# Antibody Fv variants against a Nudix hydrolase domain-containing protein

The target is a Nudix hydrolase domain-containing protein from Rhodobacterales.

Target sequence: MGRPISGAKLALFVGDRLATMLRDDGPNMKWPNYWDLPGGGWEEGETPLQCALRETQEELNLAIDPGIVRWGRDYGATSGNITWFFAAHVPAETAQDIALGDEGQAWDLMDVQTFLDHDMVVPLFKPRLRDYLAGVRSAEF

Starting Fv, numbered sequentially along each chain: VH: QVQLQESGPGLVKPSQTLSLTCSFSGFSVSSTYFAAGWIRQPSGKGLEWLAHIYSSRRIYYNPSLKSRLTISKDTSKNQVSLKITSVTAADTAVYFCAHLDEATIGFDYWGQGTLVTVSS VL: DIQMTQSTSSLSASVGDRVTITCRASQSIGKHLNWYQQKPGKAVKLLIYYADDLQSGVPSRFSGSGSGTDYTLTISSLQQEDFATYFCQQKDPRTGTFGQGTKLEIK

This is the structural model for those sequences.
Amino acid sequence: MGRPISGAKLALFVGDRLATMLRDDGPNMKWPNYWDLPGGGWEEGETPLQCALRETQEELNLAIDPGIVRWGRDYGATSGNITWFFAAHVPAETAQDIALGDEGQAWDLMDVQTFLDHDMVVPLFKPRLRDYLAGVRSAEF
Amino acid sequence: QVQLQESGPGLVKPSQTLSLTCSFSGFSVSSTYFAAGWIRQPSGKGLEWLAHIYSSRRIYYNPSLKSRLTISKDTSKNQVSLKITSVTAADTAVYFCAHLDEATIGFDYWGQGTLVTVSS
Amino acid sequence: DIQMTQSTSSLSASVGDRVTITCRASQSIGKHLNWYQQKPGKAVKLLIYYADDLQSGVPSRFSGSGSGTDYTLTISSLQQEDFATYFCQQKDPRTGTFGQGTKLEIK
């Protein structure tokens, strides 16, 4: 691996449901009004996991312990850089703590099959989530 | 390696139903991320999208043709099919099937096409 | 309904040329725009998806750009194998309207 990191996403399971956010509707924004996962652009000085968890705190008001994140993989991005995709599980009661941050229009807890079948979900996350669900080996992180 | 092969009648009489099949190899139509569609091209003209189907059996049709089209899949035969009812000479074309990639929303693997002529 | 227009039906160029092919949508399509290459006797090939993302296995001399209603496909240094017909397509999860195509011919 030698390509720079551009960002990270977190497939966060709150109980059996996946935490999602509705992307803003802006000019020249990629995937406006699509359902997204918590995460975003990498900032200098952080690991990919730190990126995903920082964005999750900012977007959904959830402080996720890095120690519970036991699965992650790097994937190629459209920019030619690498993005990371992590998965983690928290108790269903964690839903009480979710609050939408300054970005995004809304949040939702989606059944996994609803997410995978949804026309207005950012499509590139679907094969990555399927990798996790199928038991594809985690990368080191 | 994903490969697609169209099969069709070659010649169909006006007012009849045109039936096409697309056989997949190297990919399962029962996969939870499967999607595929049909595109046609009349001689000397451009491409026209007809329909596509997802693994969840969500189906989308070209609105101008929707009343005459039926797309379906047969997991036991690893095939996708298209029917067009009440055909006319305007339905004469090369018919392509293509895999629809879930992540890109693009038709990334195409068959070679099969010519169908509607003539009395 | 969305209409896709490729105003140039035929374009002549030489190997090594930089070539630009344009496509205009009748309304803003949010970068839901693909580019395809068609050659006689060969399967149609996806080149660019979502306006500017390069499909895996496609040479880096191909690039896409645009937003709103105006989109372009660029070939930075034309090769012998690039002579073909190029189609744009408005494609989102539910629809898929093609432009009429631009044939790229040897000058």
């Amino acid at each position: 691996m030698g390509r720079p990191i551009s960002g990270a996403k977190l497939a966060l399971f709150v109980g059996d449901r996946l935490a999602t956010m509705l992307r803003d509707d802006g000019p020249n924004m990629k995937w406006p009004n699509y359902w997204d996962l918590p995460g975003g652009g990498w900032e200098e000085g952080e690991t990919p996991l730190q990126c995903a968890l920082r964005e999750t705190q900012e977007e959904l008001n959830l402080a996720i312990d890095p120690g519970i994140v036991r699965w992650g993989r790097d994937y190629g991005a459209t920019s030619g850089n690498i993005t990371w995709f992590f998965a983690a599980h928290v108790p269903a009661e964690t839903a009480q703590d979710i609050a939408l941050g300054d970005e995004g229009q809304a949040w939702d807890l989606m059944d996994v099959q609803t997410f995978l079948d949804h026309d207005m979900v950012v499509p590139l996350f679907k094969p990555r989530l399927r990798d996790y669900l199928a038991g594809v080996r985690s990368a080191e992180f | 390696q994903v490969q697609l092969q169209e099969s069709g009648p070659g010649l169909v009489k006006p007012s009849q139903t045109l039936s096409l099949t697309c056989s997949f190899s190297g990919f399962s139509v029962s996969s939870t991320y499967f999607a595929a569609g049909w595109i046609r091209q009349p001689s000397g003209k451009g491409l026209e999208w007809l329909a596509h189907i997802y693994s969840s059996r969500r189906i989308y049709y070209n609105p101008s043709l929707k009343s005459r089209l039926t797309i379906s899949k047969d997991t036991s035969k690893n095939q996708v099919s298209l029917k067009i009812t009440s055909v006319t000479a305007a339905d004469t074309a090369v018919y392509f099937c293509a895999h629809l990639d879930e992540a890109t929303i693009g038709f990334d693997y195409w068959g070679q096409g099969t010519l169908v002529t509607v003539s009395s | 309904d969305i209409q896709m227009t490729q105003s140039t039906s035929s374009l002549s160029a030489s190997v090594g040329d930089r070539v630009t092919i344009t496509c205009r949508a009748s309304q803003s399509i949010g970068k839901h725009l693909n580019w395809y290459q068609q050659k006689p006797g060969k399967a149609v090939k996806l080149l660019i998806y979502y306006a500017d993302d390069l499909q895996s296995g496609v040479p880096s001399r191909f690039s896409g750009s645009g937003s709103g209603t105006d989109y372009t496909l660029t070939i930075s240094s034309l090769q012998q194998e690039d002579f073909a017909t190029y189609f744009c397509q408005q494609k989102d999860p539910r629809t898929g309207t093609f432009g009429q195509g631009t044939k790229l011919e040897i000058k």

All complexes are modeled and all binding outcomes are predicted from them, not measured.

Trial 1. Heavy-chain p.Glu102Ile replaces a CDR-H3 glutamate that lies against target Lys126 and forms a salt bridge with target Arg130. Computed against the parent sequence, the swap is strongly negative for binding and is dropped. The variant cannot be placed reliably on the target, probably because isoleucine offers no charge to pair with the arginine.

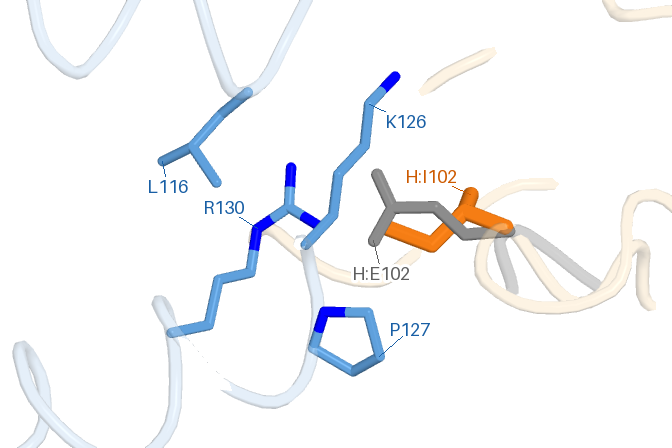
Heavy-chain p.Glu102Ile, with the old side chain gray, the new one orange, and target Leu116, Lys126, Pro127 and Arg130 blue. Only one of the repeated predictions is pictured each time, with dashes for its possible hydrogen bonds; a bond that most other predictions lack is treated as absent in the text.

Trial 2. Light-chain p.His32Phe changes a CDR-L1 histidine that rests against target Trp31 and Tyr34 and hydrogen-bonds to the latter. The predicted effect on binding is highly detrimental, so histidine stays. No dependable binding geometry emerges. Phenylalanine keeps a flat ring but lacks the ring nitrogens, suggesting that the hydrogen bond matters.

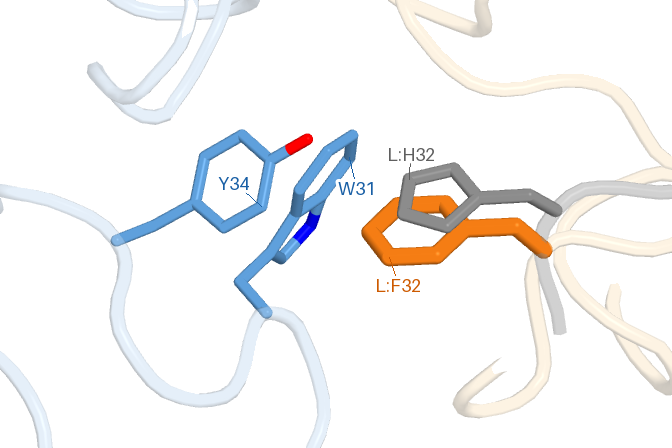
Light-chain p.His32Phe beside target Trp31 and Tyr34.

Trial 3. Light-chain p.Gly30Gln adds a side chain at a CDR-L1 position with no consistent target contact. Next to the parent sequence, the variant is predicted to bind better, and it becomes the new parent. The glutamine meets target Pro32, while heavy-chain Glu102 gains contact with target Pro127. A slender, flexible side chain may reach surface that glycine leaves uncovered.

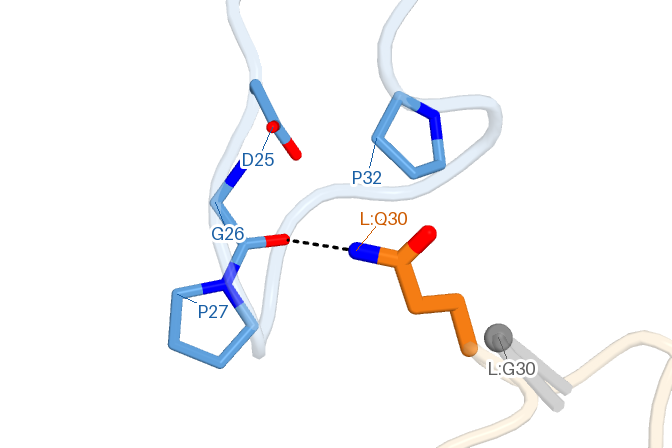
Light-chain p.Gly30Gln with target Asp25, Gly26, Pro27 and Pro32.

Trial 4. Heavy-chain p.Arg58Tyr replaces a CDR-H2 arginine that hydrogen-bonds to the backbone of target Asp117 and forms a salt bridge with target Asp119. If this swap is made, the Fv is expected to bind far worse, so it is discarded. The modeled complex is uncertain. A neutral ring is probably a poor substitute for positive charge beside these aspartates.

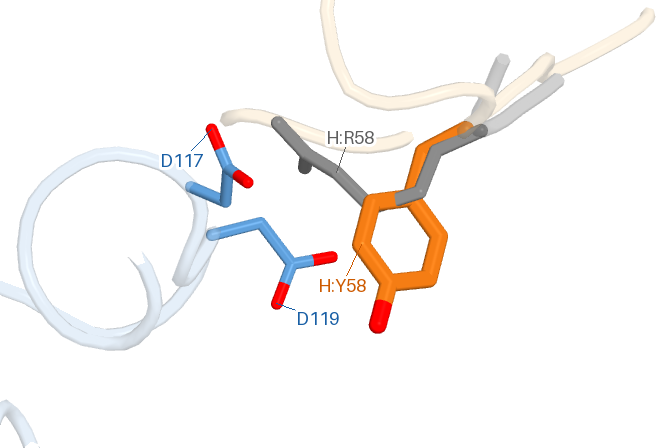
Heavy-chain p.Arg58Tyr near target Asp117 and Asp119.

Trial 5. Light-chain p.Arg94Asn alters a CDR-L3 arginine that also pairs with target Asp119. The computed comparison with the parent sequence is sharply negative for binding, and arginine is retained. No new contacts can be assigned with confidence. Asparagine is shorter and uncharged, making loss of the salt bridge the likely cause.

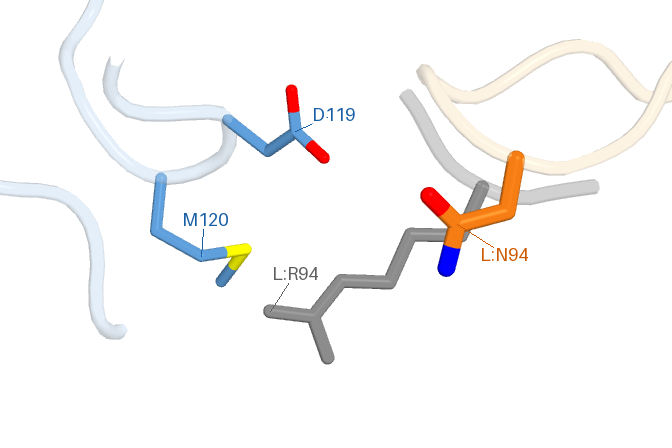
Light-chain p.Arg94Asn with target Asp119 and Met120.

Trial 6. Light-chain p.Gln30Trp exchanges the glutamine that touches target Pro32. The modeled effect on binding is severely detrimental, and glutamine remains. The variant has no well-defined position on the target. The rigid indole may be too bulky beside a target loop that accommodates glutamine.

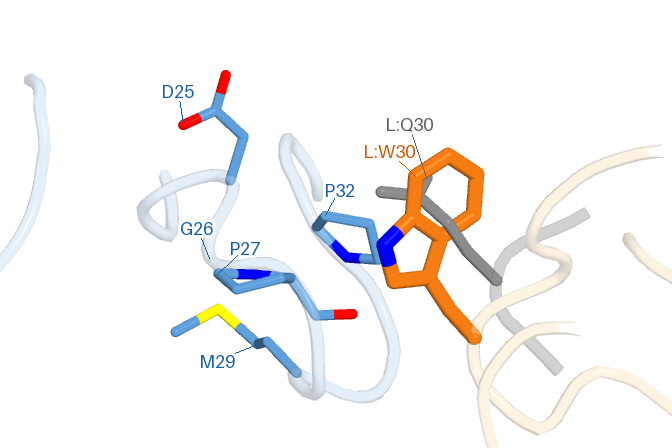
Light-chain p.Gln30Trp with target Asp25, Gly26, Pro27, Met29 and Pro32.

Trial 7. Heavy-chain p.Tyr33Phe + p.Glu102Asp changes a CDR-H1 tyrosine lying against target Arg130, along with the glutamate that pairs with that arginine and touches target Lys126 and Pro127. Next to the parent sequence, this variant is predicted to bind far worse, and neither swap is kept. Its placement is unreliable. The missing hydroxyl, the shorter acid or both could be responsible.

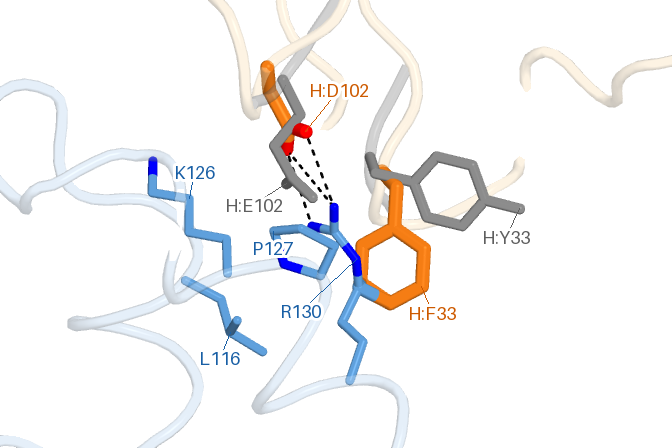
Heavy-chain p.Tyr33Phe + p.Glu102Asp with target Leu116, Lys126, Pro127 and Arg130.

Trial 8. Heavy-chain p.Glu102Asp alone shortens the side chain that meets target Lys126, Pro127 and Arg130. With this swap, the Fv is expected to bind far worse, so the parent sequence stands. Again no trustworthy complex results. This swap could account for trial 7 by itself, and it suggests that the negative charge needs glutamate's reach.

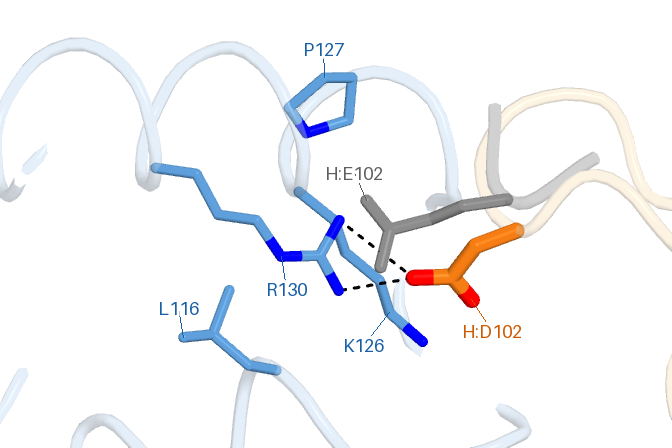
Heavy-chain p.Glu102Asp with target Leu116, Lys126, Pro127 and Arg130.

Trial 9. Heavy-chain p.Thr32Ser + p.Tyr60Arg replaces a CDR-H1 threonine hydrogen-bonded to target Arg130 and a CDR-H2 tyrosine that touches and hydrogen-bonds to target Asp119. Computed against the parent sequence, the pair is positive for binding, and both swaps carry forward. The serine makes a backbone hydrogen bond with target Arg130, and the new arginine forms a salt bridge with target Asp119. Heavy-chain Tyr33 gains contact with target Pro127 and hydrogen bonds to the side chain and backbone of target Asp131. Heavy-chain Ile105 leaves target Trp31, light-chain Gln30 leaves target Pro32, and light-chain Lys31 no longer sits near the similarly charged target Lys30. Better charge pairing plausibly helps, but neither swap can be credited separately.

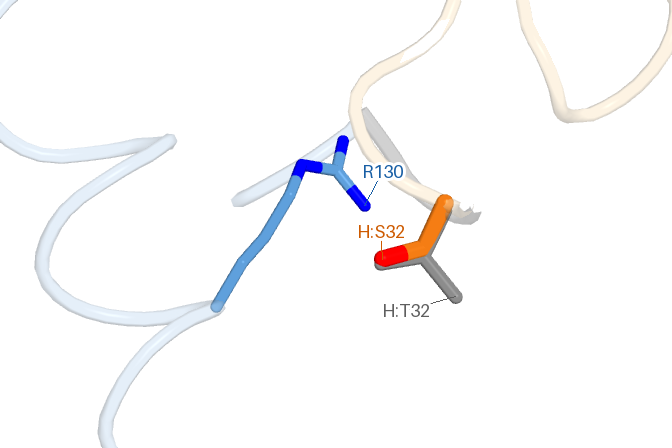
Heavy-chain p.Thr32Ser beside target Arg130, with the previous binder overlaid on the new pose.

Trial 10. Heavy-chain p.Glu102Gln puts an amide in place of the acid that pairs with target Arg130 and lies along target Lys126 and Pro127. The predicted effect on binding is strongly detrimental, so glutamate stays. The binding geometry is unresolved. Glutamine keeps the length and aspartate keeps the charge, so this position apparently needs both.

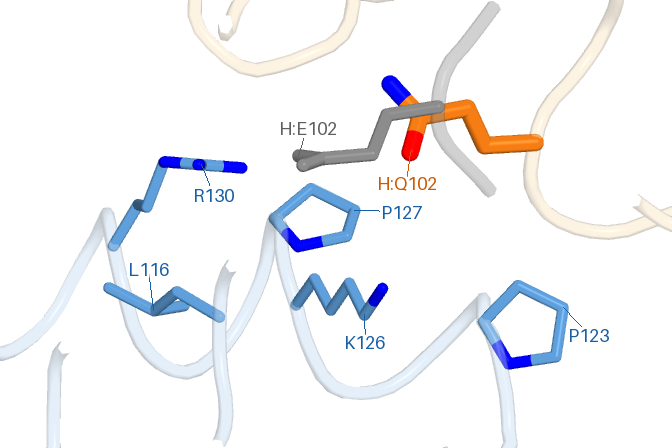
Heavy-chain p.Glu102Gln with target Leu116, Pro123, Lys126, Pro127 and Arg130.

Trial 11. Heavy-chain p.Arg57Asp reverses the charge of a CDR-H2 residue with no persistent target contact. Next to the parent sequence, the variant is predicted to bind better, and the swap is adopted. Aspartate makes no lasting contact either, so contacts do not explain the gain. It might ease repulsion within a loop that also carries heavy-chain Arg58 and Arg60.

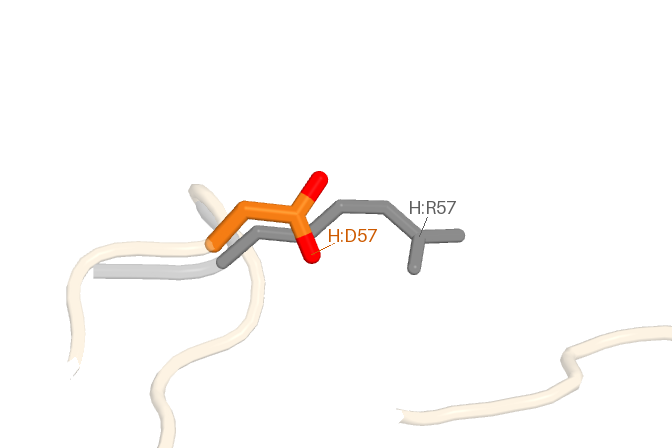
Heavy-chain p.Arg57Asp, with no target residue near enough to show.

Trial 12. Heavy-chain p.Ser56Glu changes a CDR-H2 serine that only grazes target Asp117. If it is made, the Fv is expected to bind far worse, so serine is retained. The glutamate just brushes target Leu116 and Arg130. These faint contacts explain little, though a larger, negative side chain may be unwelcome near the target's aspartates.

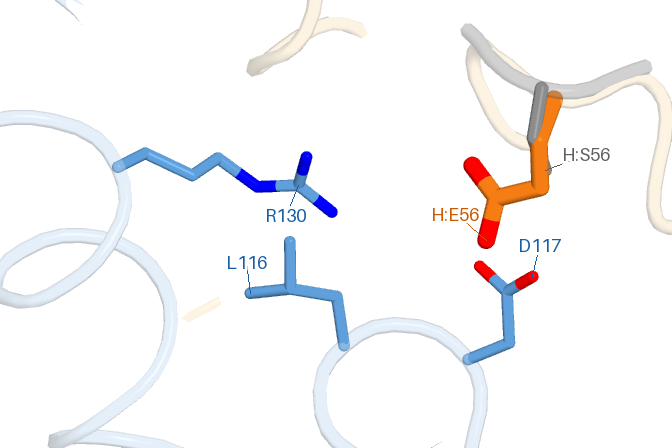
Heavy-chain p.Ser56Glu near target Leu116, Asp117 and Arg130.

Trial 13. Heavy-chain p.Tyr33Phe + p.Arg60Gln alters the tyrosine that touches target Pro127 and Arg130 and hydrogen-bonds to target Asp131, plus an arginine paired with target Asp119. The computed result against the parent sequence is heavily negative for binding, and both swaps are dropped. Phenylalanine retains only the contact with target Arg130, glutamine has no regular target partner, and heavy-chain Arg58 stops resting against target Asp117. The lost hydrogen bonds and salt bridge are likely causes, though their shares cannot be separated.

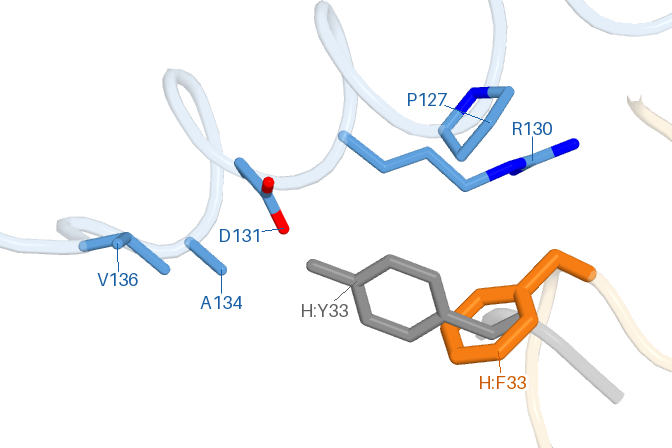
Heavy-chain p.Tyr33Phe with target Pro127, Arg130, Asp131, Ala134 and Val136.

Trial 14. Heavy-chain p.Ser32Asp replaces the serine that makes a backbone hydrogen bond with target Arg130. The predicted effect on binding is roughly neutral, and the parent sequence stays. Aspartate keeps the same bond and adds no salt bridge. The tolerance probably reflects an interaction made through the main chain.

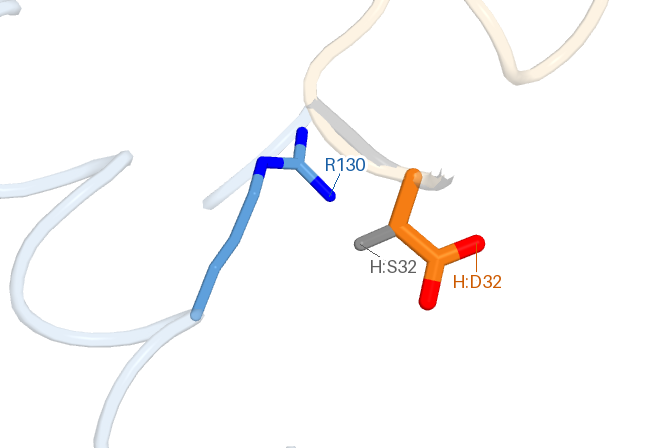
Heavy-chain p.Ser32Asp beside target Arg130.

The best design is that of trial 11, combining light-chain p.Gly30Gln with heavy-chain p.Thr32Ser + p.Arg57Asp + p.Tyr60Arg. It is predicted to bind far better than the starting Fv, and its interface is modeled with confidence.

Final Fv: VH: QVQLQESGPGLVKPSQTLSLTCSFSGFSVSSSYFAAGWIRQPSGKGLEWLAHIYSSDRIRYNPSLKSRLTISKDTSKNQVSLKITSVTAADTAVYFCAHLDEATIGFDYWGQGTLVTVSS VL: DIQMTQSTSSLSASVGDRVTITCRASQSIQKHLNWYQQKPGKAVKLLIYYADDLQSGVPSRFSGSGSGTDYTLTISSLQQEDFATYFCQQKDPRTGTFGQGTKLEIK

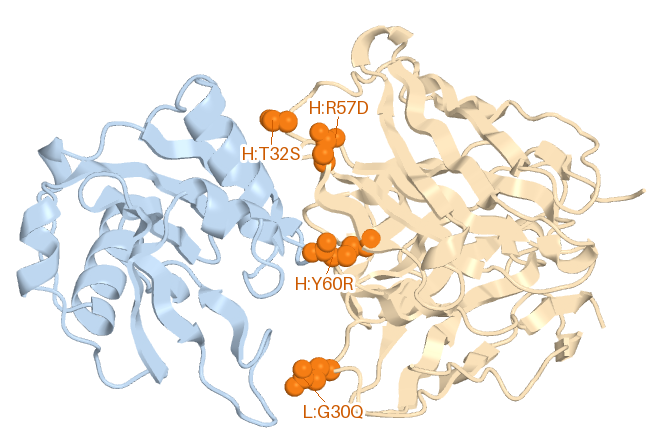
The whole final complex, with the target pale blue, the binder pale orange and side chains that differ from the start as orange spheres.

The predictions favor complementary charges at two target patches. Around target Asp117 and Asp119, they favor arginines at heavy-chain 58 and 60 and light-chain 94. Along the target helix bearing Arg130 and Asp131, they favor glutamate at heavy-chain 102 and a hydrogen-bonding tyrosine at heavy-chain 33. Support for heavy-chain 33 and 60 comes only from contacts and paired swaps.

At target Trp31 and Tyr34, the predictions prefer a ring that can hydrogen-bond, as light-chain His32 does. Light-chain Tyr50 also meets target Trp31, and heavy-chain Ala103 and Ile105 cover target Pro123, Leu124 and Pro127, though these binder positions are untested. Glutamine at light-chain 30 and aspartate at heavy-chain 57 are favored without consistent contacts in the final complex, while heavy-chain 32 accepts serine or aspartate.

The predictions argue against shortening or neutralizing heavy-chain Glu102, replacing the interface arginines with neutral residues, or placing phenylalanine at light-chain 32, tryptophan at light-chain 30 or glutamate at heavy-chain 56.